Holding an acidic surface with greasy gaps: a helical minibinder on a DUF4303 domain

How does a small protein hold a surface that is crowded with acid but broken by greasy patches? The target is a DUF4303 domain-containing protein from Fusobacterium. At this site it shows D42, E105, E118, E120, E156, E157 and D158, with F102, W159 and I83 exposed among them and the basic K68 and K80 towards one edge. A binder needs positive charge for the acids, flat or oily side chains for the patches, and the sense to keep each in its place. Everything here is computed, not measured: the structures are models, and the rankings come from a model's own score of the interface.

Target sequence: MEKEFNKNLYKEEIINLIKSSIEKLKREYPNYEVLTMSITSDFSSGISAIHFDSENFSKNYLQKEKEKYKYYLEKNDVEKAEIYKPTDEIRITNPADFELAFYIEISHNSFSLEDFEEEENYEGYTLLKEVLKENYDYIIKELKVNSNFELTYNDEEDWYNSIN

The starting binder has 92 residues and meets the target mainly through its helices 3 and 4. It is the first reference, the design each mutant is compared with until a better one replaces it.

Starting binder sequence: DAYRQVLRLYDLFLEAASSTDPDEYRYLIDIMIALVKELLADVEDRKERFLLRQILKLLRKLRRSKDREENPWRQNRLEIYIRRALRIADEE

This is the structural model for those sequences.
């Protein structure tokens, strides 16, 4: 494994991950209408993953959270209620909560884990954003997308950053 | 018990967030980092592992000198992530 960040190889790995995820989704769920497609890249673990969510799943998930919040308030269990307290979000934003979370994963060959275990890779997340912008038209052409479709990625601080 | 350990993590976070002593703050962050590393060694669930790694990254940045004053948003983000981890552990 290389000790340096191979930007060209990283870009190829992300592009191949995108194409593989779309091909797999079309094969396994041909009528899936995507509300959110998220790419997470974790340079400290060397793993990137693609996650898909649908509008119906997202709405039901948020409604269940509201119902759990009310349930614990009625039981006077303030500690548990706080865990489920609704936010202003109108869709699931944490990719790990998506209907098809971690749908496909890769281990990167473009960098060494040692290089980024305790160092931020802002350059890597800039490149991730760039790759997603360059492939946005391909993605929406190949997927059946919801009218509120969002393509998202993580960085070092946020797990939900929209392309557009 | 994963829920109890994540709840302990949240209690440490609240104590750190209320601290005005930089040495105490750093000490509490170090304890939180050790606890997250312990959790990562035992947890197999991909959702929990993803979240714990993000928490660890935020903690390491918060440990750095002056980060608290220069990046006040980072503490708020850490709290959001820890509460999400509590929810996941509660659902087990």
């Amino acid at each position: 494994m290389e000790k340096e960040f191979n930007k060209n190889l990283y870009k190829e790995e992300i592009i191949n991950l995108i194409k593989s995820s779309i091909e797999k989704l079309k094969r396994e769920y041909p009528n899936y209408e995507v509300l959110t497609m998220s790419i997470t890249s974790d340079f400290s673990s060397g793993i990137s993953a693609i996650h898909f969510d649908s509008e119906n799943f997202s709405k039901n998930y948020l409604q269940k959270e509201k119902e759990k919040y009310k349930y614990y308030l009625e039981k006077n269990d303030v500690e548990k209620a706080e865990i489920y307290k609704p936010t202003d979000e109108i869709r699931i934003t944490n990719p790990a909560d998506f209907e098809l979370a971690f749908y496909i994963e890769i281990s990167h060959n473009s960098f060494s884990l040692e290089d980024f275990e305790e160092e931020e890779n802002y350059e890597g997340y800039t490149l991730l954003k760039e790759v997603l912008k360059e492939n946005y038209d391909y993605i929406i052409k190949e997927l059946k997308v919801n009218s509120n479709f969002e393509l998202t990625y993580n960085d070092e601080e946020d797990w939900y950053n929209s392309i557009n | 018990d994963a829920y109890r350990q994540v709840l302990r993590l949240y209690d440490l976070f609240l104590e750190a967030a209320s601290s005005t002593d930089p040495d105490e703050y750093r000490y509490l962050i170090d304890i939180m980092i050790a606890l997250v590393k312990e959790l990562l060694a035992d947890v197999e669930d991909r959702k929990e592992r993803f979240l714990l790694r993000q928490i660890l990254k935020l903690l390491r940045k918060l440990r750095r000198s002056k980060d608290r004053e220069e990046n006040p948003w980072r503490q708020n983000r850490l709290e959001i992530y820890i509460r999400r981890a509590l929810r996941i552990a509660d659902e087990e």

What happens when R53 on binder helix 3 becomes tryptophan and L86 on helix 4 becomes lysine (R53W, L86K)? The mutant ranks far worse, and the reference stands. R53 had a salt bridge with target D42, and L86 packed against target I83. The model places neither new side chain with confidence. Probably the pair gives up a charge match and a greasy contact together, though the two edits can't be separated.

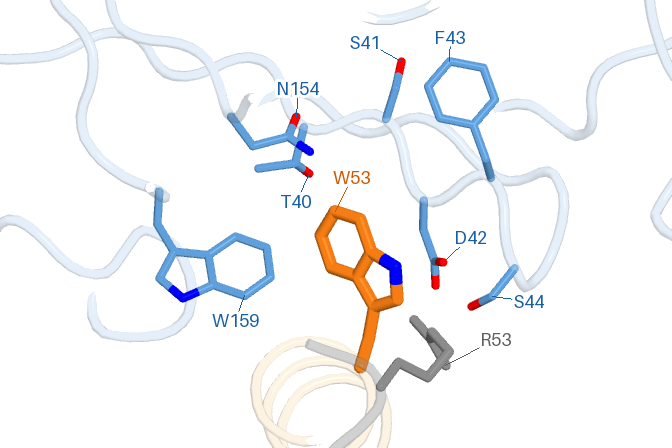
Close-up of R53W near target D42, S44 and W159, with the old side chain gray, the new one orange and the target's residues blue. The close-ups each come from a single predicted structure, whose polar contacts are dashed; the text counts only contacts that most of the models share.

What does R77L do, putting leucine for arginine on binder helix 4? Computed binding goes down, so the edit is dropped. R77 packed on target D158 and formed a salt bridge with it; L77 rests against E157 instead. Binder K47 gains a salt bridge with D97, but that does not make up the difference. An uncharged side chain likely suits this acidic corner poorly.

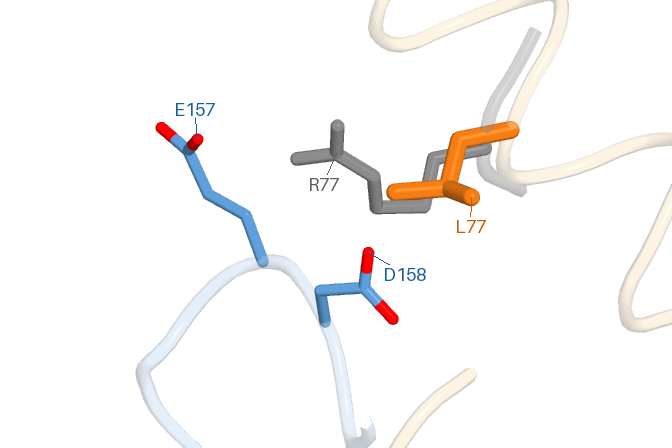
Close-up of R77L beside target E157 and D158.

And F50N, which swaps an aromatic ring on helix 3 for a small polar side chain? This mutant is expected to be a weaker binder, and the reference is unchanged. F50 sat against target T40, F102 and W159, whereas N50 has no confidently modelled position. Asparagine is probably too small and too polar to replace a ring among aromatic neighbors.

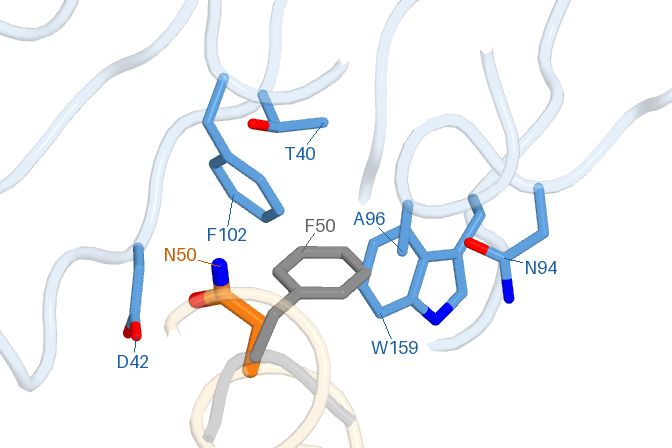
Close-up of F50N near target T40, F102 and W159.

Suppose Y3 on helix 1 becomes arginine while K47 on helix 3 becomes asparagine (Y3R, K47N). How does the pair fare? It ranks worse and is set aside. Y3 packed on target I83; R3 instead lies close to K80, which is also positive. N47 keeps K47's packing on A96 and adds an H-bond to that residue's backbone. Repulsion at position 3 may therefore be part of the trouble, but the pair leaves each edit's share unknown.

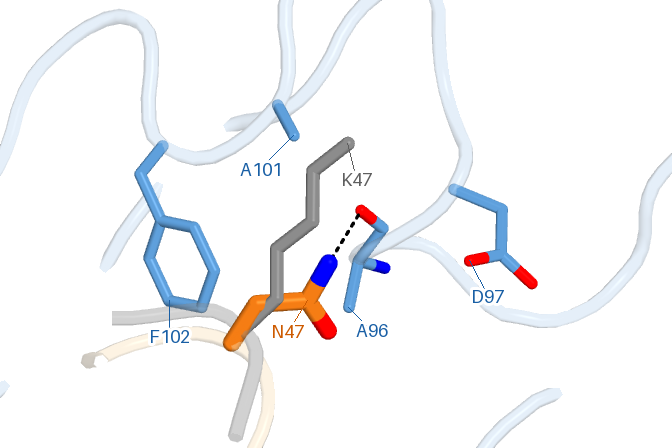
Close-up of K47N near target A96, D97 and F102.

Does it matter which basic residue sits at position 61 of helix 3? For K61R the prediction is about level, and the reference keeps its lysine. Both side chains form salt bridges with target E120 and E157. R61 adds an H-bond to Y122, while binder R60 loses its packing on E118. With the positive charge kept, a similar result is unsurprising.

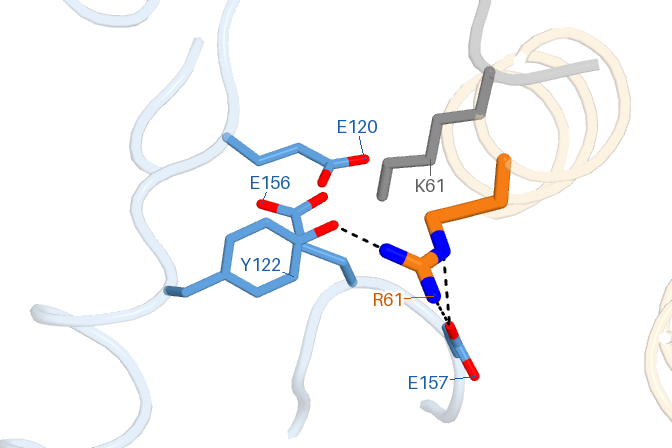
Close-up of K61R near target E120, Y122, E156 and E157.

What if two neighbors on helix 3 both become smaller, through Q54S and K57V? The mutant is predicted to impair binding, and neither edit is kept. Q54 was only grazing target N154 and D155, but K57 held a salt bridge with D42. Neither replacement settles into a confident position. Valine cannot pair with an acid, which may explain some of the loss; serine's part is unclear.

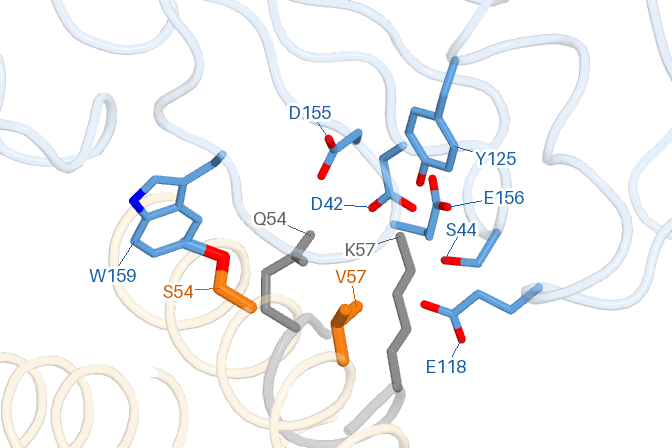
Close-up of Q54S and K57V near target D42, D155 and W159.

How does K47R do, with arginine in place of lysine on helix 3? It ranks better and becomes the new reference. K47 packed on target A96. R47 does so too, and also reaches F102 and forms an H-bond to the backbone of A96. The larger side chain probably helps by covering more of the surface while staying positive.

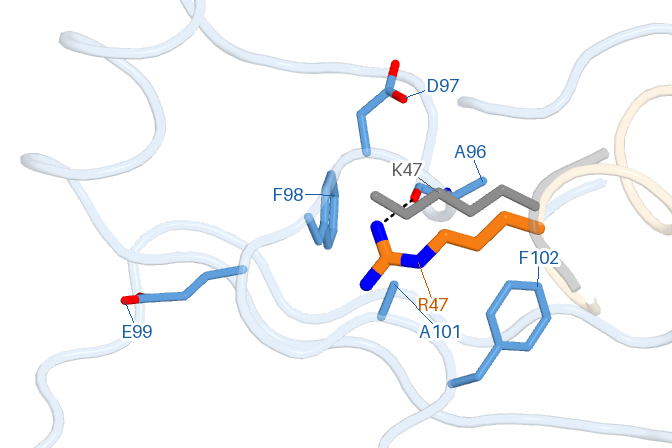
Close-up of K47R near target A96, D97 and F102.

With R47 in place, what follows from trimming two arginines on helix 4, R77S and R84T? The result is a predicted loss, so both arginines stay. S77 keeps an H-bond to the backbone of target E157 but not the salt bridge with D158. T84 trades a salt bridge with D97 and packing on W159 for an H-bond to N94. Losing two positive charges beside acids is the likely reason, with the blame undivided.

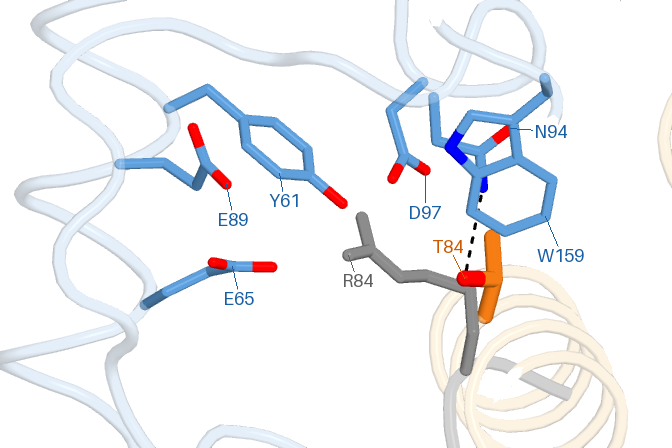
Close-up of R84T near target N94, D97 and W159.

What if position 84 takes histidine instead, as R84H alone? Computed binding barely moves, and the reference keeps R84. The salt bridge with target D97 goes, but H84 forms H-bonds to D97 and N94 and still packs on W159. Its aromatic, polar ring seems able to stand in for arginine here.

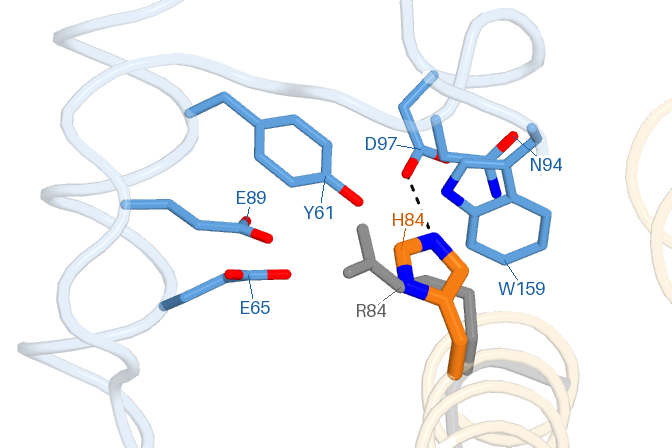
Close-up of R84H near target N94, D97 and W159.

How do Y3M on helix 1 and R46Y on helix 3 fare together? This mutant ranks far worse, and the reference holds. Y3 was only lightly in touch with target K80 and I83, and M3 does no more. R46 packed on F102 and E105 and bridged to E105; Y46 still packs on both, and on I47, without the salt bridge. That missing charge pair is a plausible cause, though the edits came together.

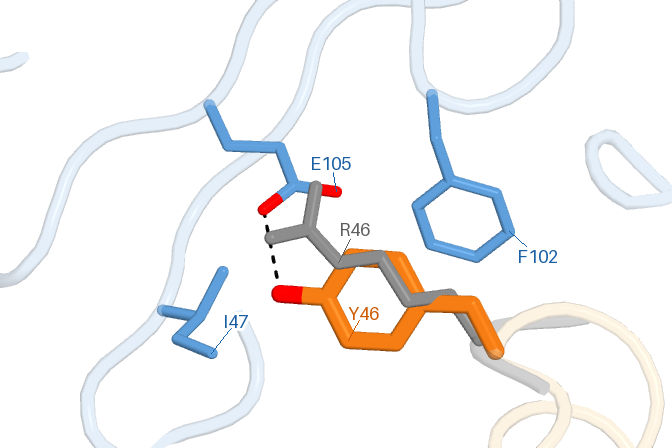
Close-up of R46Y near target I47, F102 and E105.

Next, R87Q exchanges a charged side chain on helix 4 for a neutral polar one. Which way does it go? It is predicted to improve binding, and Q87 joins R47 in the reference. R87 had a salt bridge with target E65, which Q87 lacks. Q87 still packs on I83 and Y84 and keeps an H-bond to the backbone of I83. The contacts at this position don't explain the gain; they suggest only that the bridge to E65 is dispensable.

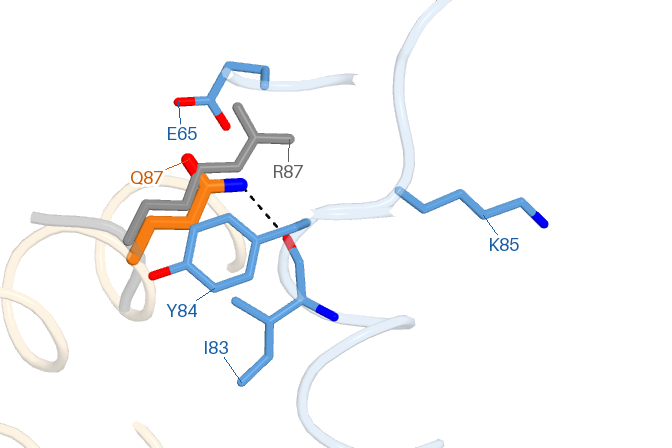
Close-up of R87Q near target E65, I83 and Y84.

Can threonine take the place of glutamine at position 54 on helix 3 (Q54T)? The mutant is expected to be a much weaker binder, so Q54 remains. In the reference, Q54 forms an H-bond to the backbone of target D155; T54 packs on W159 instead. Nearby, binder K61 loses its salt bridge with E157, and R64 its H-bond to Y122. Threonine is shorter, and may simply not reach what glutamine does.

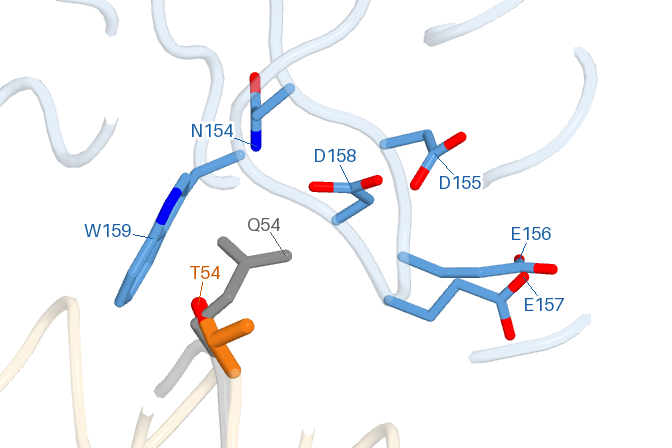
Close-up of Q54T near target D155, E157 and W159.

What do R53N on helix 3 and R74Y on helix 4 do as a pair? They rank worse and are not carried forward. N53 has an H-bond to target D42 where R53 had a salt bridge, and Y74 likewise has an H-bond to E157 in place of one. Binder K57 also loses its salt bridge with D42. Less positive charge facing the acids could account for this, but the pair hides which edit matters more.

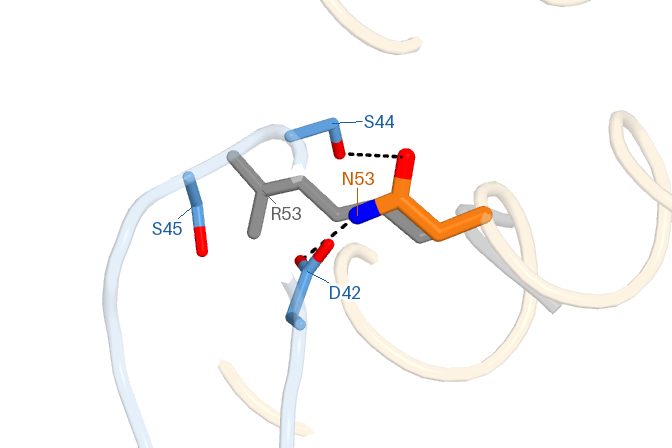
Close-up of R53N near target D42, S44 and S45.

And if R74 becomes phenylalanine while L58 on helix 3 becomes methionine (L58M, R74F)? The ranking is about the same, and the reference does not change. M58 packs on target E157 just as L58 did. F74 also packs there, without R74's salt bridge. Elsewhere, binder R77 gains a salt bridge with E89, which may offset the lost charge.

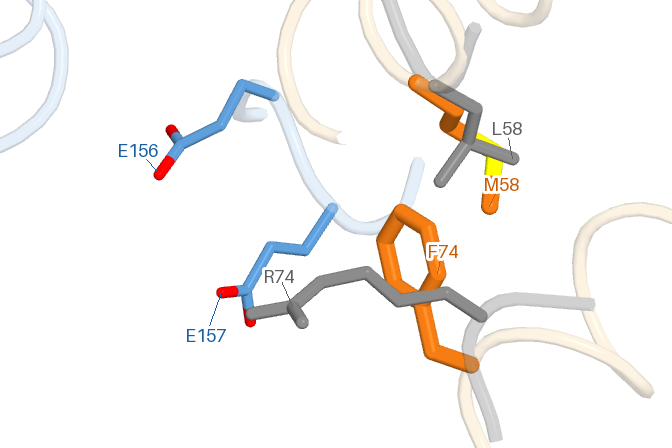
Close-up of L58M and R74F near target E156 and E157.

What comes of K57R on helix 3 with Y81M on helix 4? Together they give a predicted gain, and both enter the reference. R57 keeps the salt bridge with target D42 and the packing on E120 and E156, and adds an H-bond to Y125. M81 gives up Y81's H-bond to the backbone of W159 but packs on D158 as well as W159. Arginine's extra H-bond is a likely contributor, though neither edit was tried alone.

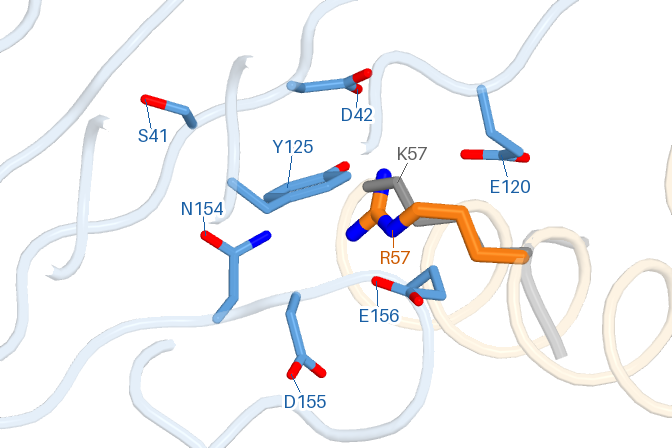
Close-up of K57R near target D42, E120, Y125 and E156.

Finally for the acidic corner, how does lysine do at position 77, in a mutant that pairs R77K with D23E on helix 2? It ranks level with the reference, which stays as it is. Binder residue 23 has no steady contact with the target in either form. K77 keeps the packing and salt bridge with target D158 but loses the bridge to E89. One well-placed positive charge appears to be nearly enough.

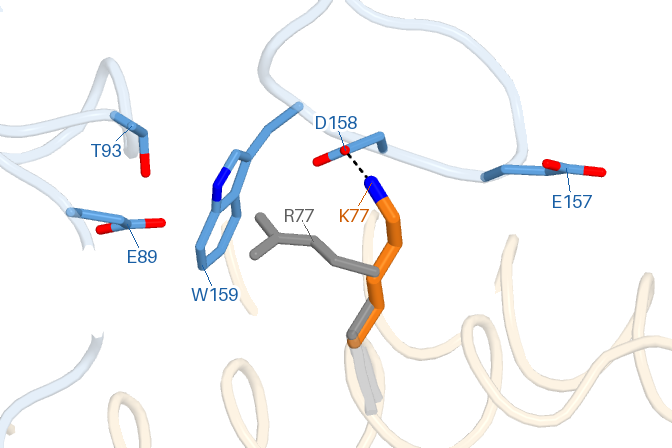
Close-up of R77K near target E89, E157 and D158.

The overall best is therefore the reference carrying K47R, R87Q, K57R and Y81M, and it ranks far better than the starting binder.

Final binder sequence: DAYRQVLRLYDLFLEAASSTDPDEYRYLIDIMIALVKELLADVEDRRERFLLRQILRLLRKLRRSKDREENPWRQNRLEIMIRRALQIADEE

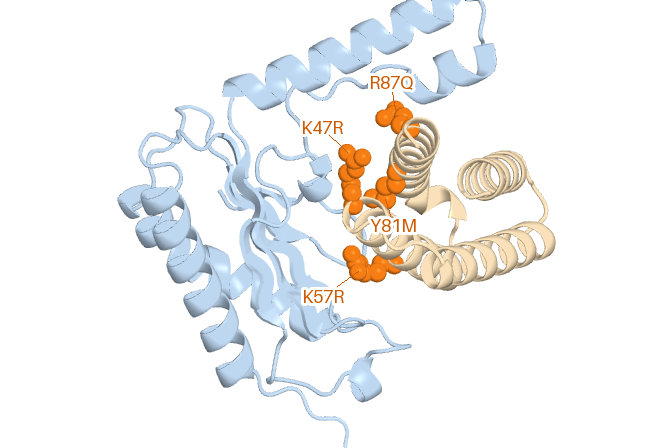
The whole final complex, with the target pale blue, the binder pale orange and the side chains that differ from the start shown as orange spheres.

What, then, does this target want? The predictions favor a positively charged face on helix 3. Arginine does well at 47, and also at 57, where its gain came alongside Y81M. Position 61 accepts lysine or arginine. R46 and R53 look worth keeping beside E105 and D42, although they were changed only in pairs. On helix 4, position 77 favors a positive side chain near D158: leucine alone ranked worse, and lysine held level. Positions 74 and 84 are more forgiving, since phenylalanine and histidine respectively kept the ranking.

Between the charges, F50 should stay large and aromatic against F102 and W159, and Q54 should stay glutamine, because threonine alone cost a great deal. Near I83, a neutral polar glutamine at 87 is preferred to arginine. Y3 and L86 are best left alone, with less certainty, as their edits were never isolated. What to avoid is removing positive charge beside the acids, putting small polar groups among the aromatics, or bringing new positive charge up to K80.